The target is a bacterial protein annotated as containing a putative restriction endonuclease domain, and the sequence used may be just one domain of it.

Target sequence: MTSTASEQIRWTTADLELFPDDGKRYEIIDGELFVTRAPHWKHQTACVKVGTQLEIWSNETGLGQVAFAPGIIFNDTDNVIPDVVWVSNQRLSEILDEAGHLIGAPELVIEVLSPGEVQKKRDKQLKLKLYSVQGVQEYWIFDREKETVGIYRRENGVLKLAATLYKEDNLTSSLLPGFSCAVKVCFS

Starting design, a 67-residue minibinder: MSALKKRLLQIAKVVNNKGEKEGFKGFTEEDYKYYRDLIKFYEENDTPDEPIKDVIKVLLAGMVAGI

In silico complex, binder last:
């Protein structure tokens, strides 16, 4: 949900406490409120499939942890719930607050697109900018309609599109030495 | 005017404009009228914070109910 400049309110984390406990996802990006319902089944299974491979790898290596839908509070006007996050153990100790939210950028953020142009702009433009500014190292965007994964890597302080992966490709990352996950499995 | 009353006015304007543009999906038109009149009453009187928070919660619930 967004409003025009003439009708502007800059939503804050404090405002989120006043919304109903209705099972919806409430996010704030640069003061703009985004409210979404529970995602499509295949959105959820993509999250589970990539998250499972991250969890297996994380347990084998002991290098970090993966979480589904963690809250990240960057500041009063940037409060998000990425679909999947991987964070190194040291970084987690620096950014996990007493309430169980992250208060800074994990190394890897994953979003699975929901249908619609508003949701695509949110993830490909607004969240991309936010994650760049906040220092995320890699940002993966899963597109269920195209069955692709856009891989954004941080270079010279900015997340830039480094690769587009297709069903026949494997997800790999220098953040995750030895990790490999078949793209076609994530969309199956 | 207290910070909470100012926030109520900001939120009420956003909720009302959304209702006018997209329809009153979470509220009936009578609900909007009721809360508009109540907000005006709060502006004109020294109202404690708790009732103001309650109205904010209702306005926000109405705003998101159709999503």
């Amino acid at each position: 949900m967004t409003s025009t400049a003439s009708e502007q309110i800059r939503w804050t984390t404090a405002d989120l406490e006043l919304f109903p406990d209705d099972g919806k996802r409430y996010e704030i990006i640069d003061g703009e409120l985004f409210v979404t319902r529970a995602p499509h089944w295949k959105h959820q299974t993509a999250c589970v499939k990539v998250g499972t491979q991250l969890e297996i790898w994380s347990n084998e290596t002991g290098l970090g942890q993966v979480a589904f839908a963690p809250g990240i509070i960057f500041n009063d006007t940037d409060n998000v719930i990425p679909d999947v996050v991987w964070v190194s153990n040291q970084r987690l100790s620096e950014i996990l607050d007493e309430a169980g939210h992250l208060i800074g950028a994990p190394e890897l953020v994953i979003e699975v697109l929901s249908p619609g142009e508003v949701q695509k702009k949110r993830d490909k433009q607004l969240k991309l900018k936010l994650y760049s500014v906040q220092g995320v190292q890699e940002y993966w965007i899963f597109d269920r309609e195209k069955e692709t994964v856009g891989i954004y890597r941080r270079e010279n302080g900015v997340l830039k599109l480094a690769a587009t992966l297709y069903k026949e490709d494997n997800l790999t990352s220098s953040l995750l030495p030895g990790f490999s996950c078949a793209v076609k499995v994530c969309f199956s | 005017m207290s910070a909470l009353k100012k926030r109520l006015l900001q939120i009420a304007k956003v909720v009302n404009n959304k209702g006018e543009k997209e329809g009153f999906k979470g509220f009936t038109e009578e609900d909007y009228k009721y809360y508009r009149d109540l907000i005006k009453f709060y502006e004109e009187n020294d109202t404690p914070d708790e009732p103001i928070k309650d109205v904010i919660k209702v306005l926000l619930a109405g705003m998101v109910a159709g999503i």

The site lay near the target's N terminus, where loops, short helices and strands presented the hydrophobic residues I9, W11, L18, F19, P20 and V35 among charged neighbours. In the starting design, binder helix 1 lay against target I9 and W11, with binder R7 forming a salt bridge to target D15. Helix 3 covered target W11, L18, F19 and P20. All structures and binding effects described here were computed, not measured.

M63V, in helix 3 of the binder, ranked far worse than the starting design. The methionine had rested against target W11 and F19, whereas valine only grazed W11, and contacts with target I9, P20 and V35 were lost elsewhere. A short, beta-branched side chain probably lacked the reach and suited the helix less well.

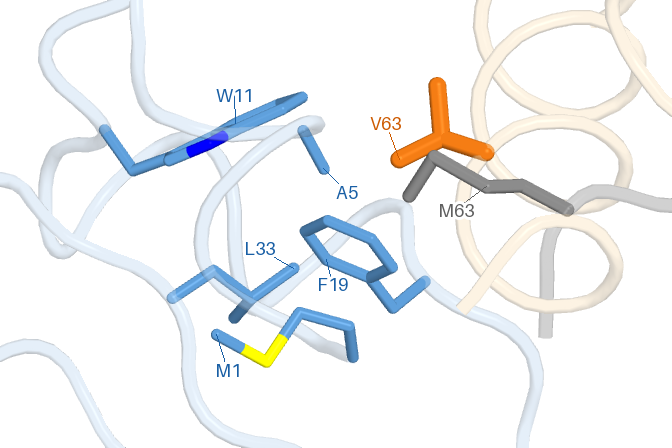
M63V is shown with the old side chain in gray, the new one in orange and target residues, including W11 and F19, in blue. Dashes in these pictures mark polar contacts in a single prediction; the text counts only contacts that most of the models share.

D49N, also in helix 3, ranked better than the start and was carried forward. Neither residue made a lasting contact with the target, and binder M63 lost its contact with target W11. Removing a negative charge may have helped near a site with several acidic residues, but the contacts did not explain the gain.

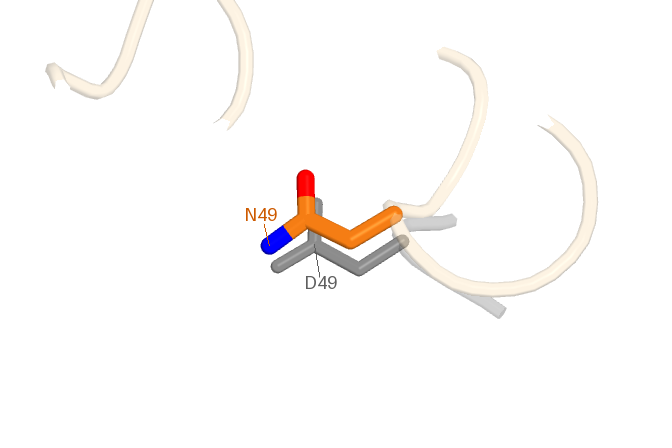
D49N is shown on the binder, with no target residue near enough to draw.

A61P was predicted to be severely damaging relative to the best design so far, now the D49N variant. The alanine had touched target P20, but the proline variant could not be placed on the target with confidence. Proline lacks the backbone amide hydrogen that a helix uses, so it probably distorted helix 3.

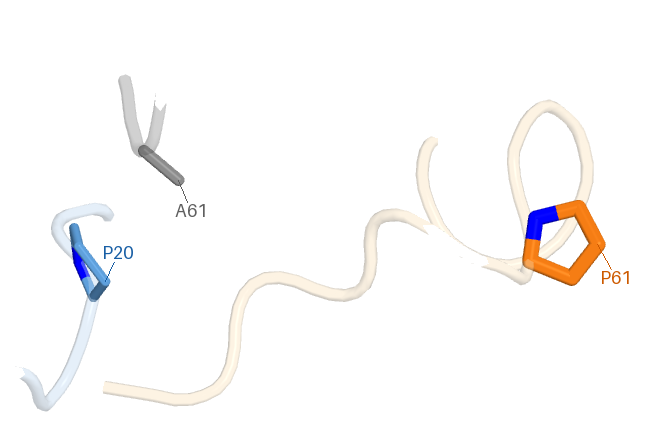
The A61P variant is laid onto the earlier design's pose, beside target P20.

In helix 1, I11V ranked worse. Isoleucine had packed against target W11 and D15, while valine only brushed I9 and W11. Binder M63 regained its contact with W11, but this apparently did not make up for a side chain one carbon smaller.

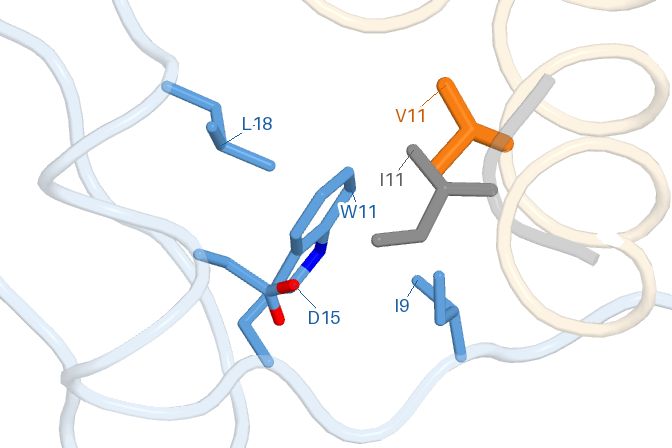
I11V is shown with target I9, W11, D15 and L18.

V15M, one helical turn along, ranked far worse. Valine had lightly touched target W11, and methionine found no stable partner. Binder R7 lost its packing against target I9, although binder M63 reached target W11 and binder I67 gained a backbone hydrogen bond to target K24. These scattered changes suggested that the long side chain had shifted how the binder sat.

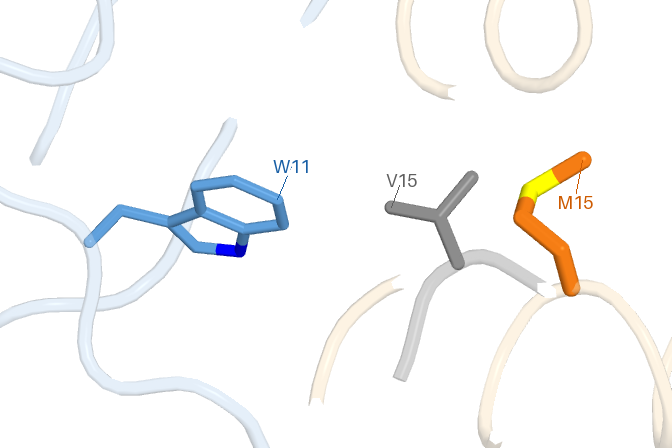
V15M is shown beside target W11.

Y32F, which removed a hydroxyl group from helix 2, was predicted to be damaging. Neither ring engaged the target consistently, and the only contact change was binder M63 returning to target W11. The hydroxyl may have served the binder's own fold, as the interface offered no clear explanation.

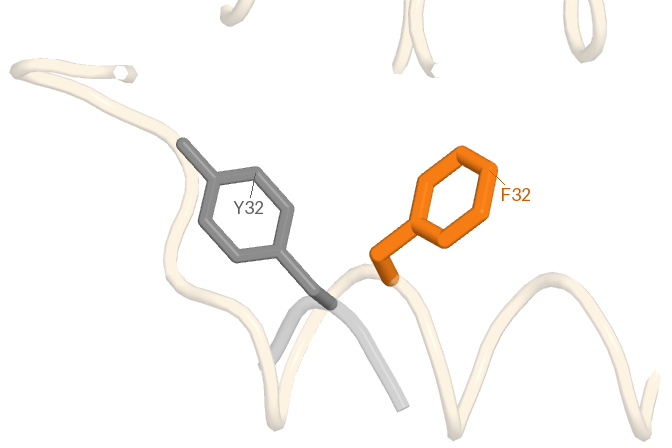
Y32F is shown with no target residue close enough to appear.

With I56Y in helix 3, the design ranked far worse. Tyrosine kept the isoleucine's contact with target L18 and added a hydrogen bond to the backbone of target D15, while binder K53 and M63 picked up target L18 and W11, respectively. However, binder L60 came off L18, R7 off target I9 and A61 off target P20. The bulky ring probably disturbed more packing than its hydrogen bond could repay.

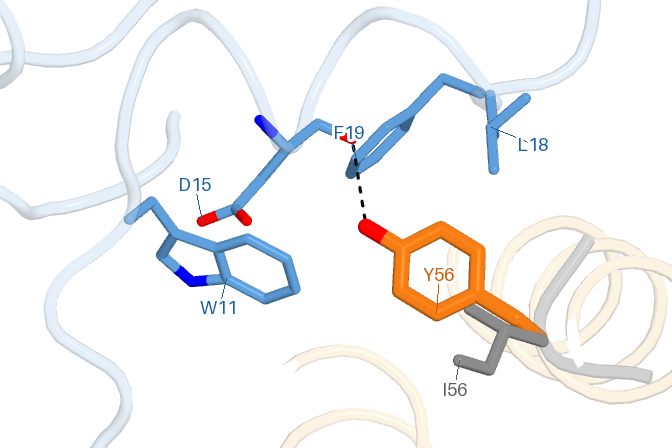
I56Y is shown with target W11, D15, L18 and F19.

K21Y, in helix 1, ranked worse. In the best design so far, this lysine lay against target E7 and formed a salt bridge with it, whereas tyrosine held no persistent contact. Losing the charge pair plausibly mattered in this pose, even though binder M63 again met target W11.

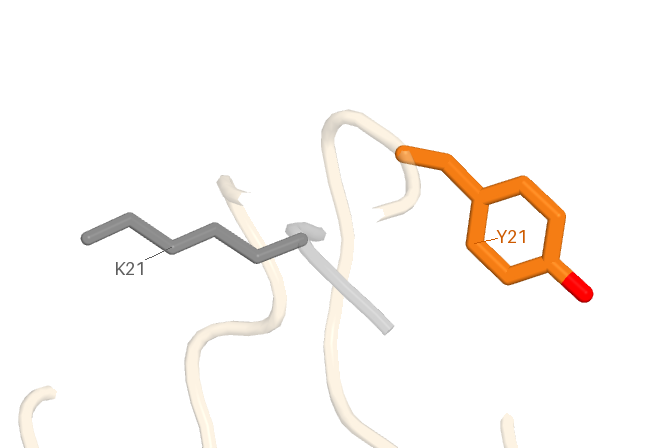
K21Y is shown with the old binder laid onto the new pose and no target residue near enough to draw.

Q10H, also in helix 1, was predicted to be advantageous and joined D49N in the best design so far. Glutamine had leaned on target I9, while histidine lay against target S6 and hydrogen-bonded to the backbone of target Q8. Elsewhere, binder K53 gained a salt bridge to target E17 and packing against L18, while binder R7, A61 and M63 lost their packing against target I9, P20 and F19, respectively. The ring may have helped by securing the target's N-terminal segment through both shape and polarity.

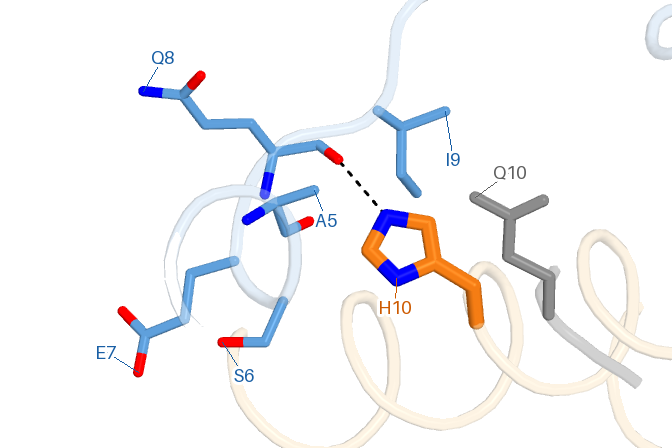
Q10H is shown with target A5, S6, E7, Q8 and I9.

A65K, in helix 3, ranked about the same as this double mutant and was not kept. Alanine and lysine alike only skimmed target K24. The position seemed peripheral enough for a flexible, positive side chain to avoid the like charge nearby.

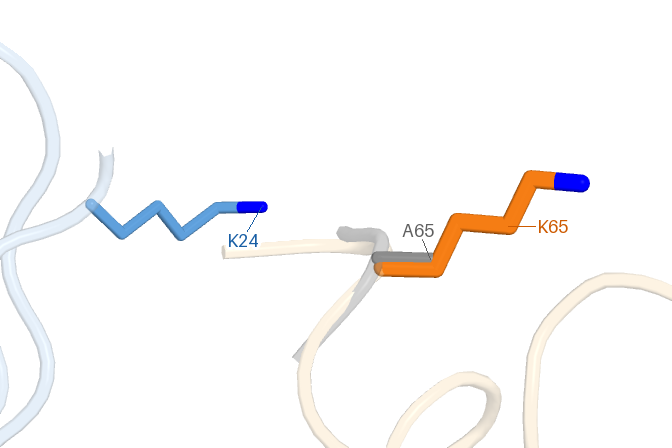
A65K is shown beside target K24.

V15L was predicted to be tolerated, leaving the best design so far unchanged. Leucine turned the valine's glancing contacts with target I9 and W11 into full packing, without a clear benefit. Size alone therefore seemed not to explain the methionine result. Side-chain shape could have mattered, as could Q10H, which only the leucine variant carried.

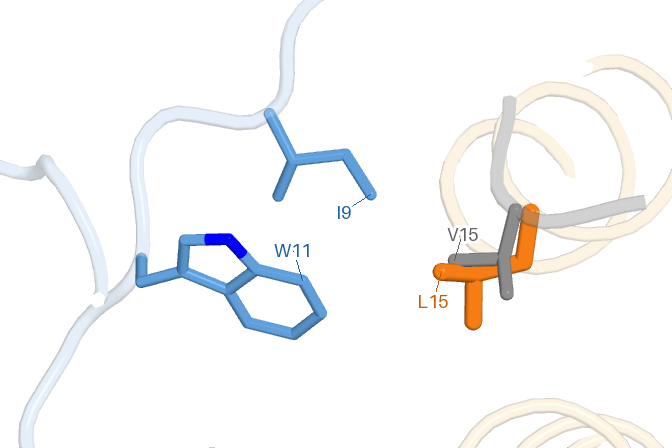
V15L is shown with target I9 and W11.

The charge reversal K21E left the ranking essentially unchanged and was not adopted. With Q10H present, the lysine no longer held target E7, and glutamate made no lasting contact either. This may explain the contrast with K21Y, since there was now no salt bridge to lose.

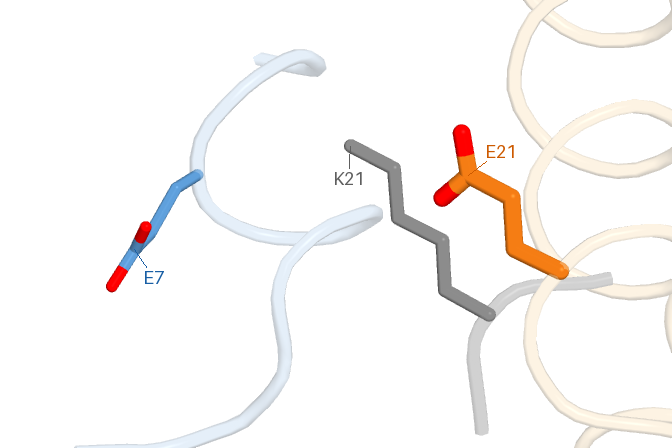
K21E is shown near target E7.

N17H, in helix 1, ranked level with the best design so far and was set aside. Neither asparagine nor histidine settled against the target, consistent with a position that contributed little to the interface.

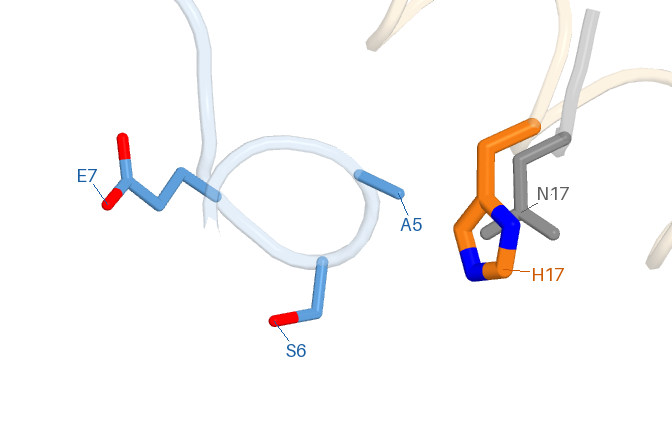
N17H is shown with target A5, S6 and E7.

In helix 3, K53T was predicted to be neutral and was not retained. Threonine preserved the contact with target L18 but gave up the lysine's salt bridge to target E17. That charge pair was apparently worth little, as is common for salt bridges exposed to water.

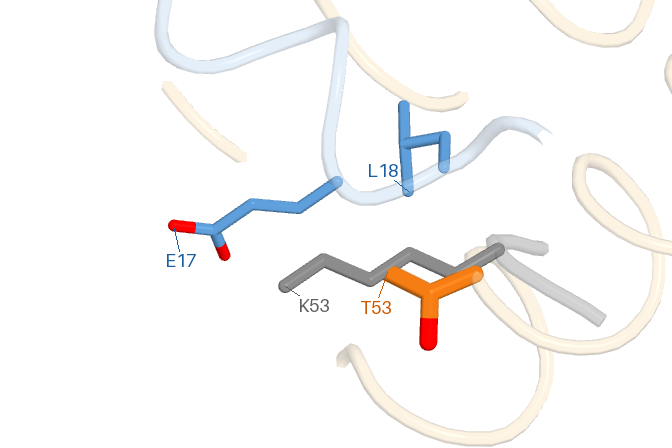
K53T is shown with target E17 and L18.

V14I, in helix 1, made no appreciable difference to the ranking, so valine stayed. Both side chains lay against target E7 and I9, and the extra carbon found no new partner.

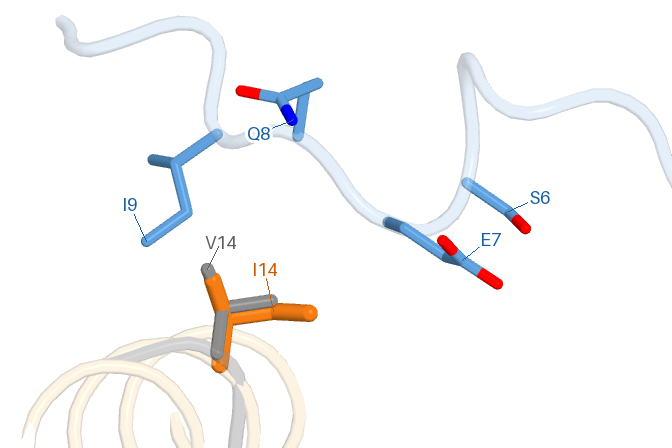
V14I is shown with target S6, E7, Q8 and I9.

V14S, at the same position, was predicted to be tolerated but was not carried forward. The small, polar serine kept the contact with target I9 and lost the one with E7. Together with the isoleucine variant, this suggested that position 14 depended little on hydrophobic bulk.

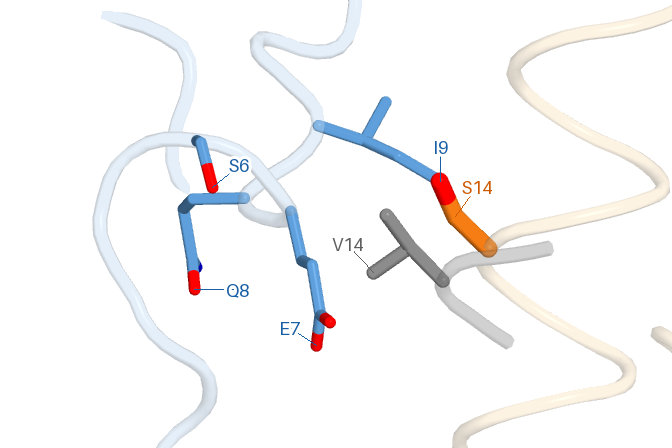
V14S is shown beside the target segment from S6 to I9.

The best design overall combined Q10H and D49N. It ranked far better than the starting design, and its interface was predicted with confidence.

Final sequence: MSALKKRLLHIAKVVNNKGEKEGFKGFTEEDYKYYRDLIKFYEENDTPNEPIKDVIKVLLAGMVAGI

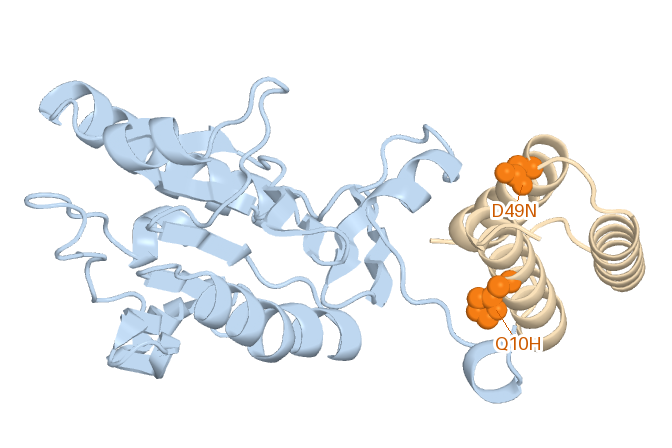
The whole final complex is shown with the target in pale blue, the binder in pale orange and the side chains changed by Q10H and D49N as orange spheres.

The predictions favored a binder that covered the target's hydrophobic patch with two helices of closely fitted aliphatic side chains. On helix 1, I11 met target I9 and W11 and did better than the smaller valine. On helix 3, I56 and K57 lay against target L18, L60 spanned target W11, L18 and F19, and V64 covered target F19, P20 and V35 while making a backbone hydrogen bond to K24. Binder I67 added packing against V35. Polar anchors came from histidine at binder position 10, bonded to the backbone of target Q8, and from binder R7, which engaged target D15 and the R10 backbone. Binder R7, K57, L60, V64 and I67 were never mutated, so the case for them rested on modelled contacts alone.

Away from the interface, the predictions preferred asparagine to aspartate at binder position 49 and tyrosine to phenylalanine at 32. With H10 in place, positions 14, 15, 17, 21, 53 and 65 accepted the mutations tried without clear gain. The changes to avoid, all tested before Q10H, included proline at 61, a bulky aromatic at 56, methionine at 15, tyrosine at 21 and valine at 11 or 63, although M63 had no lasting target contact in the final model. Overall, the predictions favored intact helices and snug packing around target W11 and L18, and an added contact did not by itself make a design rank better.